Q: The site on guanidine hydrolase-activating protein A, from Synechocystis, sets a strand edge beside a helical surface and mixes greasy side chains with charged ones. How can a minibinder cover it while making up for the water that the polar groups lose?

The target is: MHETDMTKALIMTIQDWFDQQVEKPQITKIHLLVGQFTCVEPVSLQFAFEVQTKQTFLNGAELVIKDVPLVAYCHTCQTEYSPEIGLQYSCPTCRSPMDDIRSGRELKIDRIEHHQCTPA

The starting binder is: QSSFNLELFFVMVPDPNGKPREGILAYDYDEGEIKKLFLLDDDGDEEETEAIFERVKKEKKFERII

Computed backbone of the complex, before any changes:
């Protein structure tokens, strides 16, 4: 399942950042940009995140997902267009193939909200 | 709050035998470097995963699949 593997990769990536902090923060929210072309189901990703972060340094953290629309650029028409996912991806005007995706493929950590962690 | 400029990619990377493997690659835009590679079919062979990661990081040879 892509959501399970994505969550694992996300957690391990945040773990690396966490380990580099001199003072270990209490992470409360992770803001993630998810492109429509990834076909990731936000609810499924949030559920996998909640399950996999239990009893870890991310326990209780919320995964906040912002949906990013699929936008492509047609070099022939010199304009952006938004294809309908699962239907037709070519430029609606000239029918050139989609070969310049400007947004919609993101899986990007935008920012992390956190508080000072109480020393142990 | 901390700002990030780090993105995860679905990729195909060659293993040492040239066989394509699916993975997730973490890229740091501020440092211009690949931070981690996660293989989707990972069976716990850490030596193989590390070898693939080091070659991908050195050669920057991967193919984005989404």

A: We can follow mutations round by round, comparing each variant with the best design so far. Every structure and effect on binding here comes from computation, not experiment.

Q: The first round changes binder serine 2 to tryptophan and phenylalanine 4 to isoleucine. On the first strand, Ser2 touches target Trp17 and hydrogen-bonds to Ile112 and His114, while Phe4 rests against Trp17, Ile109 and Ile112. Is the pair predicted to hurt binding?

A: No, it's essentially neutral, so the starting design stays. Both new side chains touch target Ile112 and Trp2 meets Trp17, but both positions lose their hydrogen bonds. New packing may offset that loss.

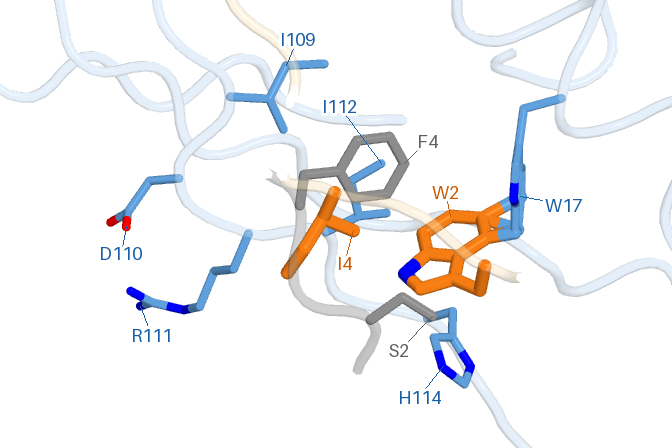
Serine 2 to tryptophan and phenylalanine 4 to isoleucine near target Trp17 and Ile112, with old side chains gray, new ones orange and target residues blue. Dashes in these pictures mark polar contacts in a single prediction; the discussion ignores those that don't recur across predictions.

Q: On the binder's second strand, Glu7 touches target Lys108, and Phe10 touches His2 and Met6. Does changing glutamate 7 to leucine and phenylalanine 10 to leucine improve predicted binding?

A: No, it underperforms. The binder can't be placed reliably, so there are no trustworthy contacts to explain why.

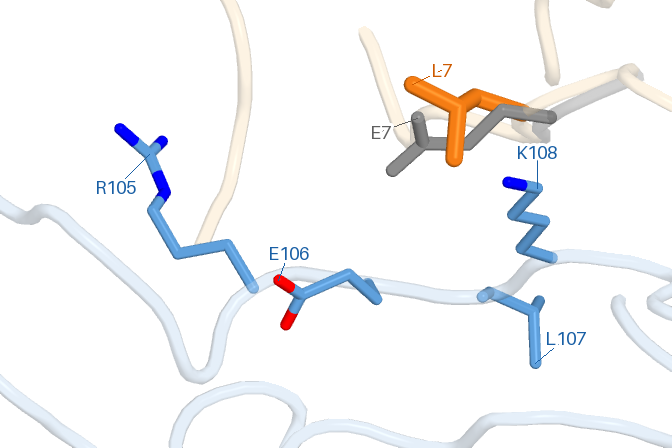
Glutamate 7 to leucine, near target Leu107 and Lys108.

Q: What about serine 3 to arginine with phenylalanine 4 to leucine? Ser3 only grazes target Asp110 and Arg111, and Phe4 occupies the Trp17 patch. Is this worth pursuing?

A: Yes, it's predicted to bind better, and both mutations carry forward. Arg3 forms a salt bridge with target Asp110, despite the positive Arg111 nearby. Leu4 keeps the hydrophobic contacts and the backbone hydrogen bond to Asp110. Either charge pairing or a better fit could be responsible.

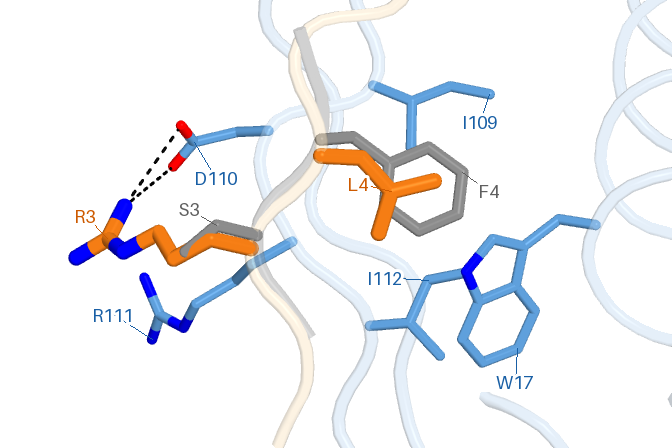
Serine 3 to arginine and phenylalanine 4 to leucine, near target Trp17, Asp110 and Arg111.

Q: Binder Leu6 pairs with target Ile109, and Phe38, on the fourth strand, lies against Ala9 and Met12. Would leucine 6 to isoleucine with phenylalanine 38 to methionine compromise the hold?

A: Unlikely; the modelled hold tightens, and both are kept. Ile6 retains the backbone pairing and reaches target Thr13, while Met38 extends across Asp5, Lys8, Ala9 and Met12. Fuller coverage of the helix may explain the gain, which comes even though binder Arg3 loses its salt bridge.

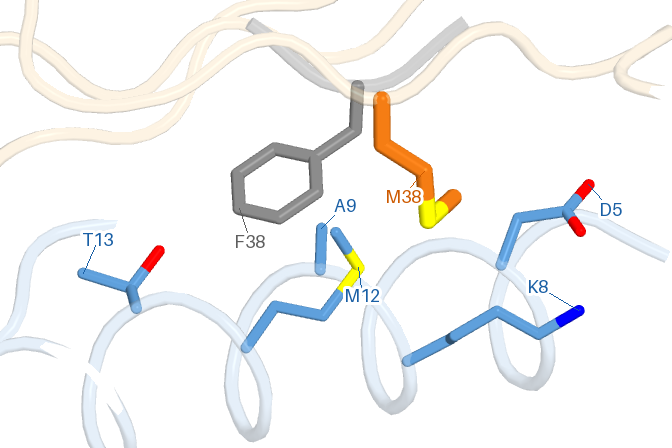
Phenylalanine 38 to methionine, near target Asp5, Lys8, Ala9 and Met12.

Q: Binder Asp42 sits in a loop with no lasting target contact. Before I put aspartate 42 to proline on the order sheet, does it hurt?

A: No, the prediction is essentially neutral, and Asp42 stays. Proline doesn't engage the target either, which probably explains it.

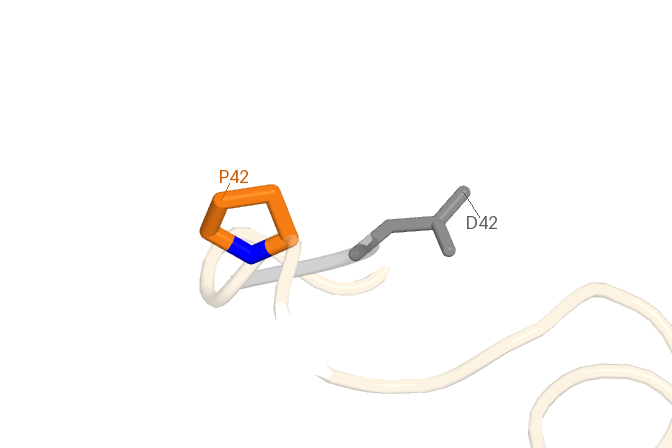
Aspartate 42 to proline, with no target residue close enough to show.

Q: Binder Lys36 touches target Met12 and forms a salt bridge with Asp16, while Leu40 touches Asp5. Does lysine 36 to arginine with leucine 40 to valine outperform the best design so far?

A: No, predicted binding is on par, so neither is adopted. Arg36 and Val40 reproduce those contacts, as seems reasonable for swaps that preserve charge and hydrophobic character.

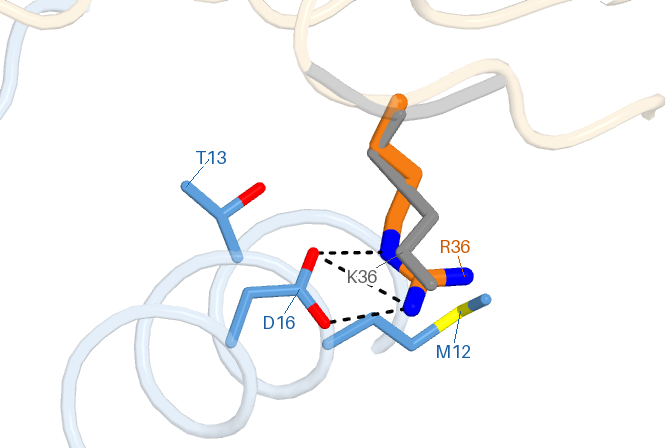
Lysine 36 to arginine, near target Met12 and Asp16.

Q: The binder's loop residue Arg64 lies against target Arg105, positive beside positive, and hydrogen-bonds to its backbone. Is arginine 64 to phenylalanine worth pursuing?

A: No, it's predicted to bind worse. Phe64 finds no stable partner, and binder Ile66 also loses its hydrogen bond to Arg105. Those bonds apparently outweigh the repulsion, and a phenyl ring can't replace arginine as a donor.

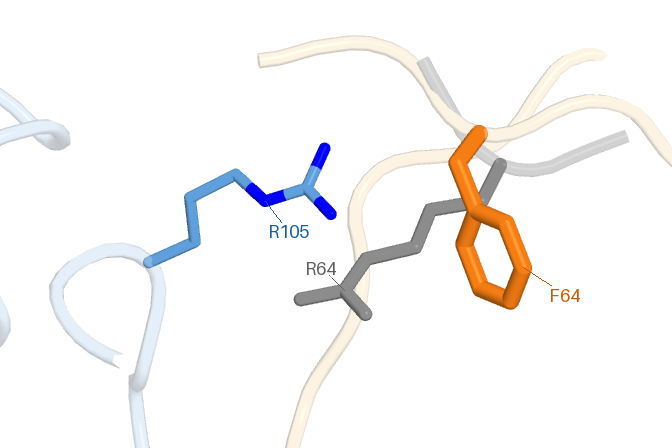
Arginine 64 to phenylalanine, near target Arg105.

Q: Binder Ile6 touches target Thr13, and Glu7 touches Lys108. Would isoleucine 6 to tyrosine with glutamate 7 to valine loosen the hold?

A: Yes, the computed hold weakens. Both contacts survive, and Tyr6 adds packing against target Ile109, but the binder's Lys36 salt bridge goes, along with contacts made by its Phe10 and Tyr29. The bulky ring may shift the binder, or the negative charge beside Lys108 may be missed.

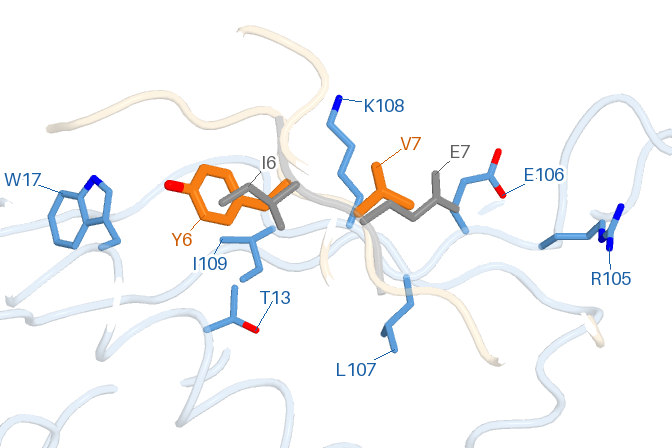
Isoleucine 6 to tyrosine and glutamate 7 to valine, near target Thr13, Lys108 and Ile109.

Q: Take asparagine 5 to glutamate with isoleucine 6 to asparagine. Asn5 hydrogen-bonds to target Lys108, and Ile6 covers Thr13. Should I expect harm?

A: Yes, predicted binding suffers. Glu5 gains a salt bridge with Lys108 and Asn6 still meets Thr13, but binder Leu4 loses its backbone bond to Asp110. Putting a polar amide in isoleucine's place may cost more than the bridge returns, though the mutations aren't separated.

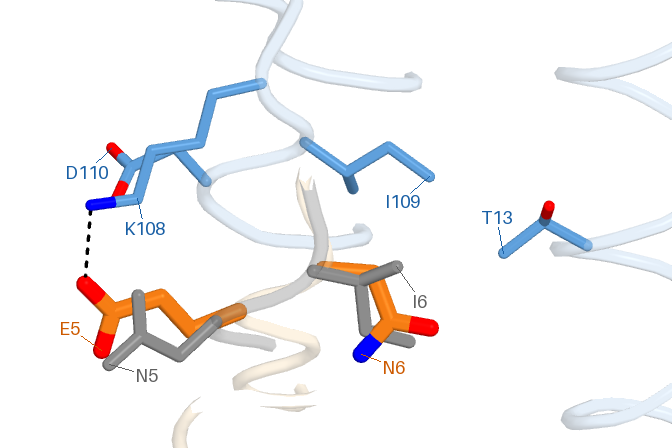
Asparagine 5 to glutamate and isoleucine 6 to asparagine, near target Thr13 and Lys108.

Q: And asparagine 5 to tyrosine with lysine 35 to glutamate? Asn5 has that bond to target Lys108, while Lys35 only brushes Asp16 and Gln20. Does this variant come out ahead?

A: No, it falls behind in the prediction. Tyr5 merely skims target Ile109 and Asp110, and Glu35 has no consistent contact. Losing the Lys108 bond is a plausible cause, but reversing the charge near Asp16 could contribute.

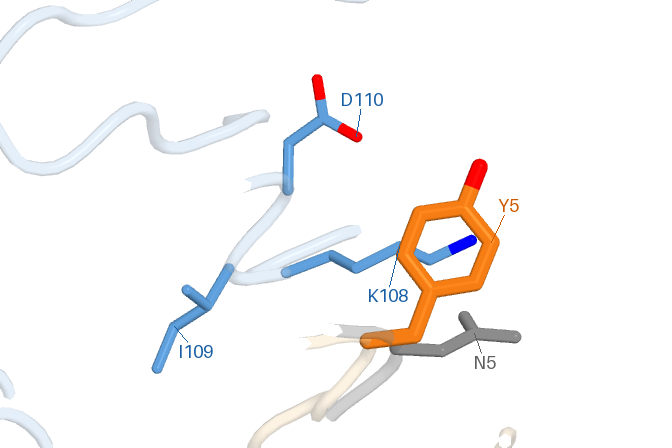
Asparagine 5 to tyrosine, near target Lys108, Ile109 and Asp110.

Q: Binder Gln1 touches target Glu113, and Ala26, on the third strand, hardly reaches Thr13. Is glutamine 1 to glutamate with alanine 26 to aspartate promising?

A: No, computed binding is worse. Glu1 forms a salt bridge with target Arg111 but sits near the negative Glu113, and Asp26 hydrogen-bonds to Thr13. Repulsion, or the cost of stripping water from a carboxylate, may outweigh the new bonds.

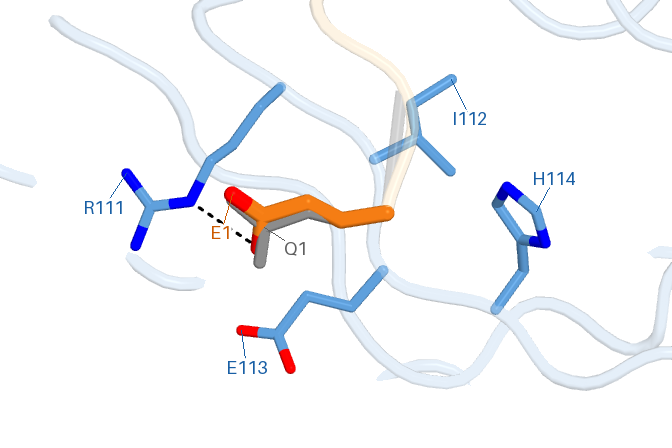
Glutamine 1 to glutamate, near target Arg111 and Glu113.

Q: Binder Leu4 nestles against target Trp17, Ile109 and Ile112, and Leu40 meets Asp5. Would leucine 4 to isoleucine with leucine 40 to alanine compromise the hold?

A: Yes, that's the prediction. Ile4 keeps those neighbours but lacks the backbone bond to target Asp110, as it did in the first round, and Ala40 touches Met1 instead of Asp5. Poorer strand pairing or lost helix coverage could each be the cause.

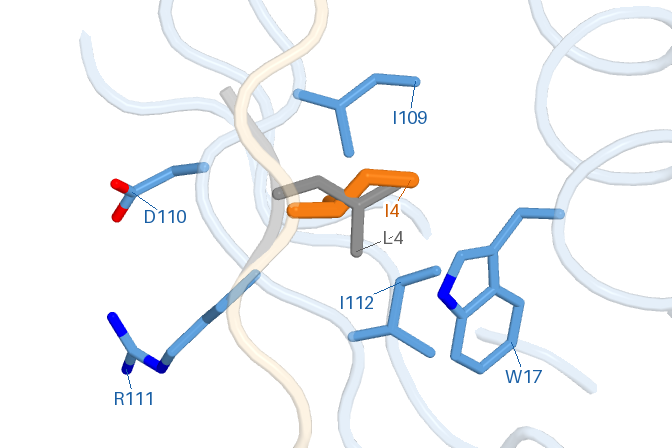
Leucine 4 to isoleucine, near target Trp17, Asp110 and Ile112.

Q: In the best design so far, the loop residue Tyr29 leans on target Lys108. Before I order tyrosine 29 to lysine, does it hurt?

A: Yes, modelled binding suffers. Lys29 doesn't maintain the contact, probably because a ring can lie along the target's lysine whereas another positive charge is repelled.

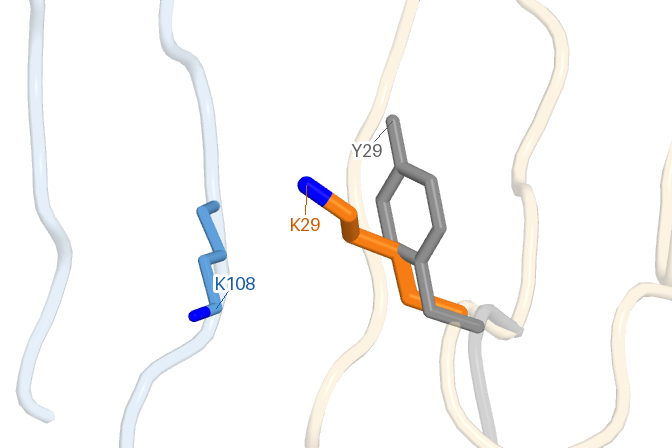
Tyrosine 29 to lysine, near target Lys108.

Q: Binder Glu22, on the third strand, makes glancing contact with target His2. Is it fair to say glutamate 22 to glutamine does better?

A: No, predicted performance is on par, and Glu22 remains. Gln22 has no regular partner, suggesting this charge contributes little.

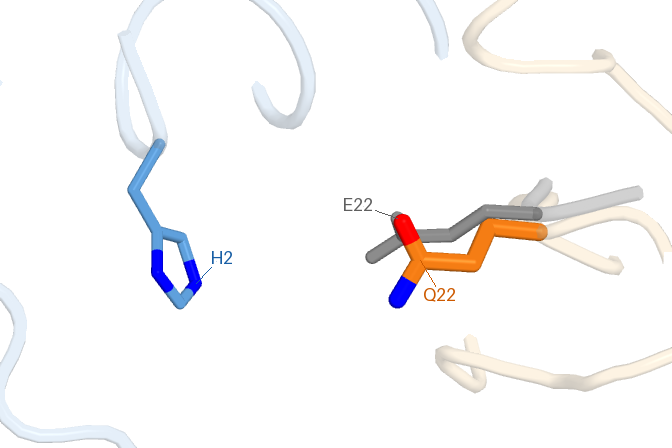
Glutamate 22 to glutamine, near target His2.

Q: Is serine 2 to tryptophan worth pursuing alone? Ser2 touches target Trp17 and bonds to His114 and the Ile112 backbone.

A: Not for binding; the prediction is about unchanged, so serine stays. Trp2 keeps the Trp17 contact and backbone bond but loses His114, while binder Arg3 regains its salt bridge. These changes may roughly cancel.

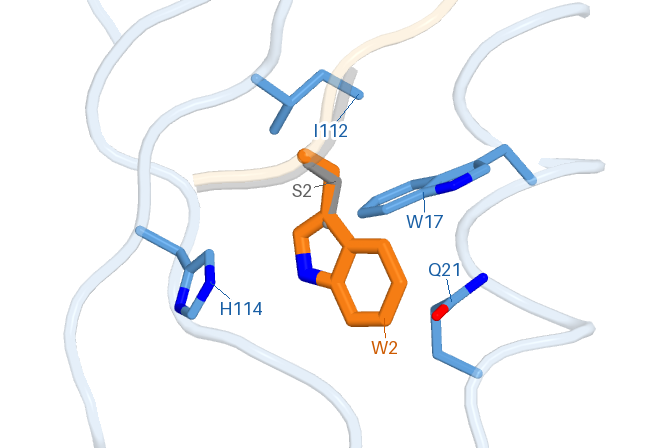
Serine 2 to tryptophan, near target Trp17, Ile112 and His114.

Q: Binder Leu4 sits in the target's Trp17 patch, and Met38 spans the helix from Asp5 to Met12. Would restoring the original rings, leucine 4 to phenylalanine and methionine 38 to phenylalanine, weaken the hold?

A: Yes, it's expected to weaken. Phe4 makes the same contacts as leucine, but Phe38 misses target Asp5 and Lys8. That points toward methionine's flexible reach, although the double mutation can't establish it.

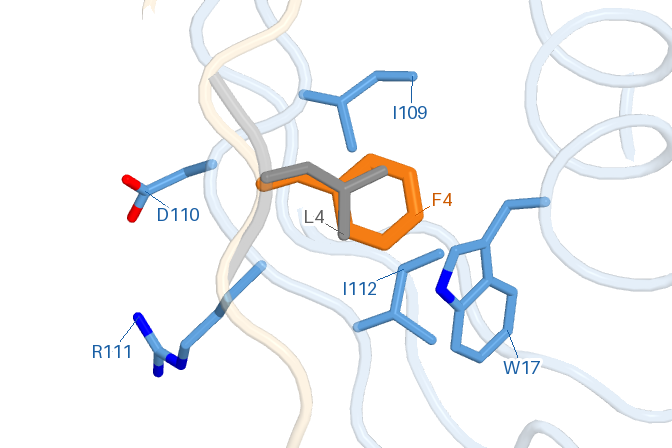
Leucine 4 to phenylalanine, near target Trp17, Ile109 and Ile112.

Q: Binder Lys36 touches target Met12 and pairs its charge with Asp16. If I order lysine 36 to threonine, does predicted binding suffer?

A: No, it's actually predicted to improve, and the mutation is kept. Thr36 gives up the salt bridge, packs against Met12 and Asp16, and hydrogen-bonds to Thr13. Binder Leu8 also gains contact with target Ile109. A short hydroxyl-bearing side chain may let the sheet settle more snugly against the helix.

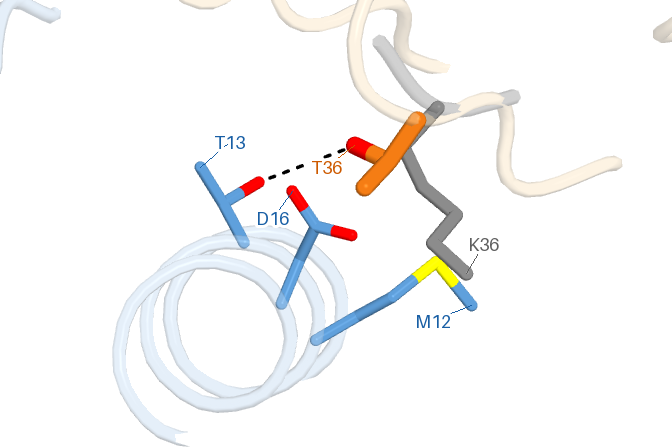
Lysine 36 to threonine, near target Met12, Thr13 and Asp16.

Q: With Thr36 now meeting target Met12, Thr13 and Asp16, does threonine 36 to arginine outperform the best design so far?

A: No, it's computed to underperform. Arg36 restores the Asp16 salt bridge, but the Thr13 bond disappears, as does binder Leu8's contact with Ile109. Given lysine's similar showing, close fit seems more valuable here than charge pairing.

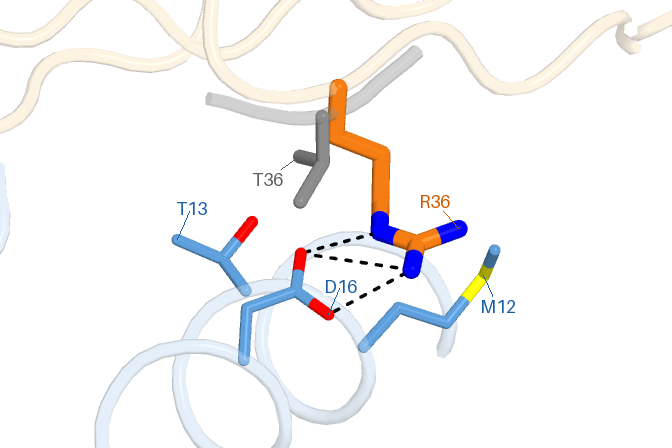
Threonine 36 to arginine, near target Met12, Thr13 and Asp16.

Q: Which design comes out best overall?

A: The one combining serine 3 to arginine, phenylalanine 4 to leucine, leucine 6 to isoleucine, lysine 36 to threonine and phenylalanine 38 to methionine. It's predicted to bind far better than the start, with a confidently modelled interface.

Its sequence is: QSRLNIELFFVMVPDPNGKPREGILAYDYDEGEIKTLMLLDDDGDEEETEAIFERVKKEKKFERII

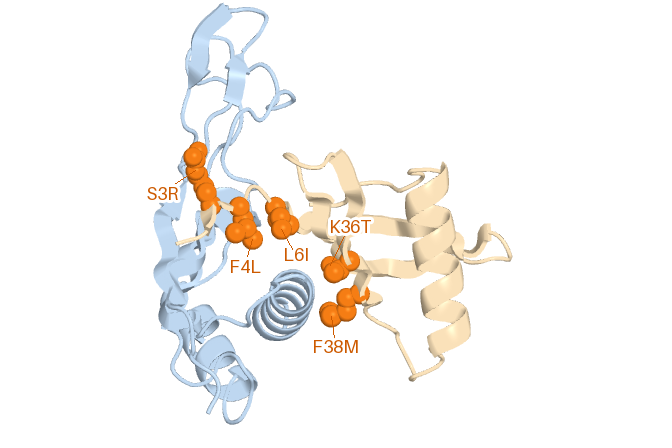
The whole final complex, with the target pale blue, the binder pale orange and side chains that differ from the start as orange spheres.

Q: So what does this target want from a binder?

A: The predictions favor backbone pairing along its strand edge, with binder positions 2, 4, 6 and 8 bonded to target Ile112, Asp110, Ile109 and Leu107, respectively. Medium-sized hydrophobic side chains suit the surface alongside: Leu4 against target Trp17, Ile6 against Thr13, and Leu8 against Ala9 and Leu10.

Over the helix, they favor a short hydrogen-bonding residue at binder position 36 and, probably, a flexible hydrophobic one at 38. Of the retained mutations, only Thr36 shows its benefit in isolation. They also favor keeping Arg64 for the backbone of target Arg105, Tyr29 over lysine, and probably Asn5 for target Lys108.

Variants with tyrosine or asparagine at 6, aspartate at 26, or leucines at 7 and 10 fare worse, though all involve paired mutations. Above all, the predictions argue against sacrificing close fit or backbone hydrogen bonds to gain a salt bridge.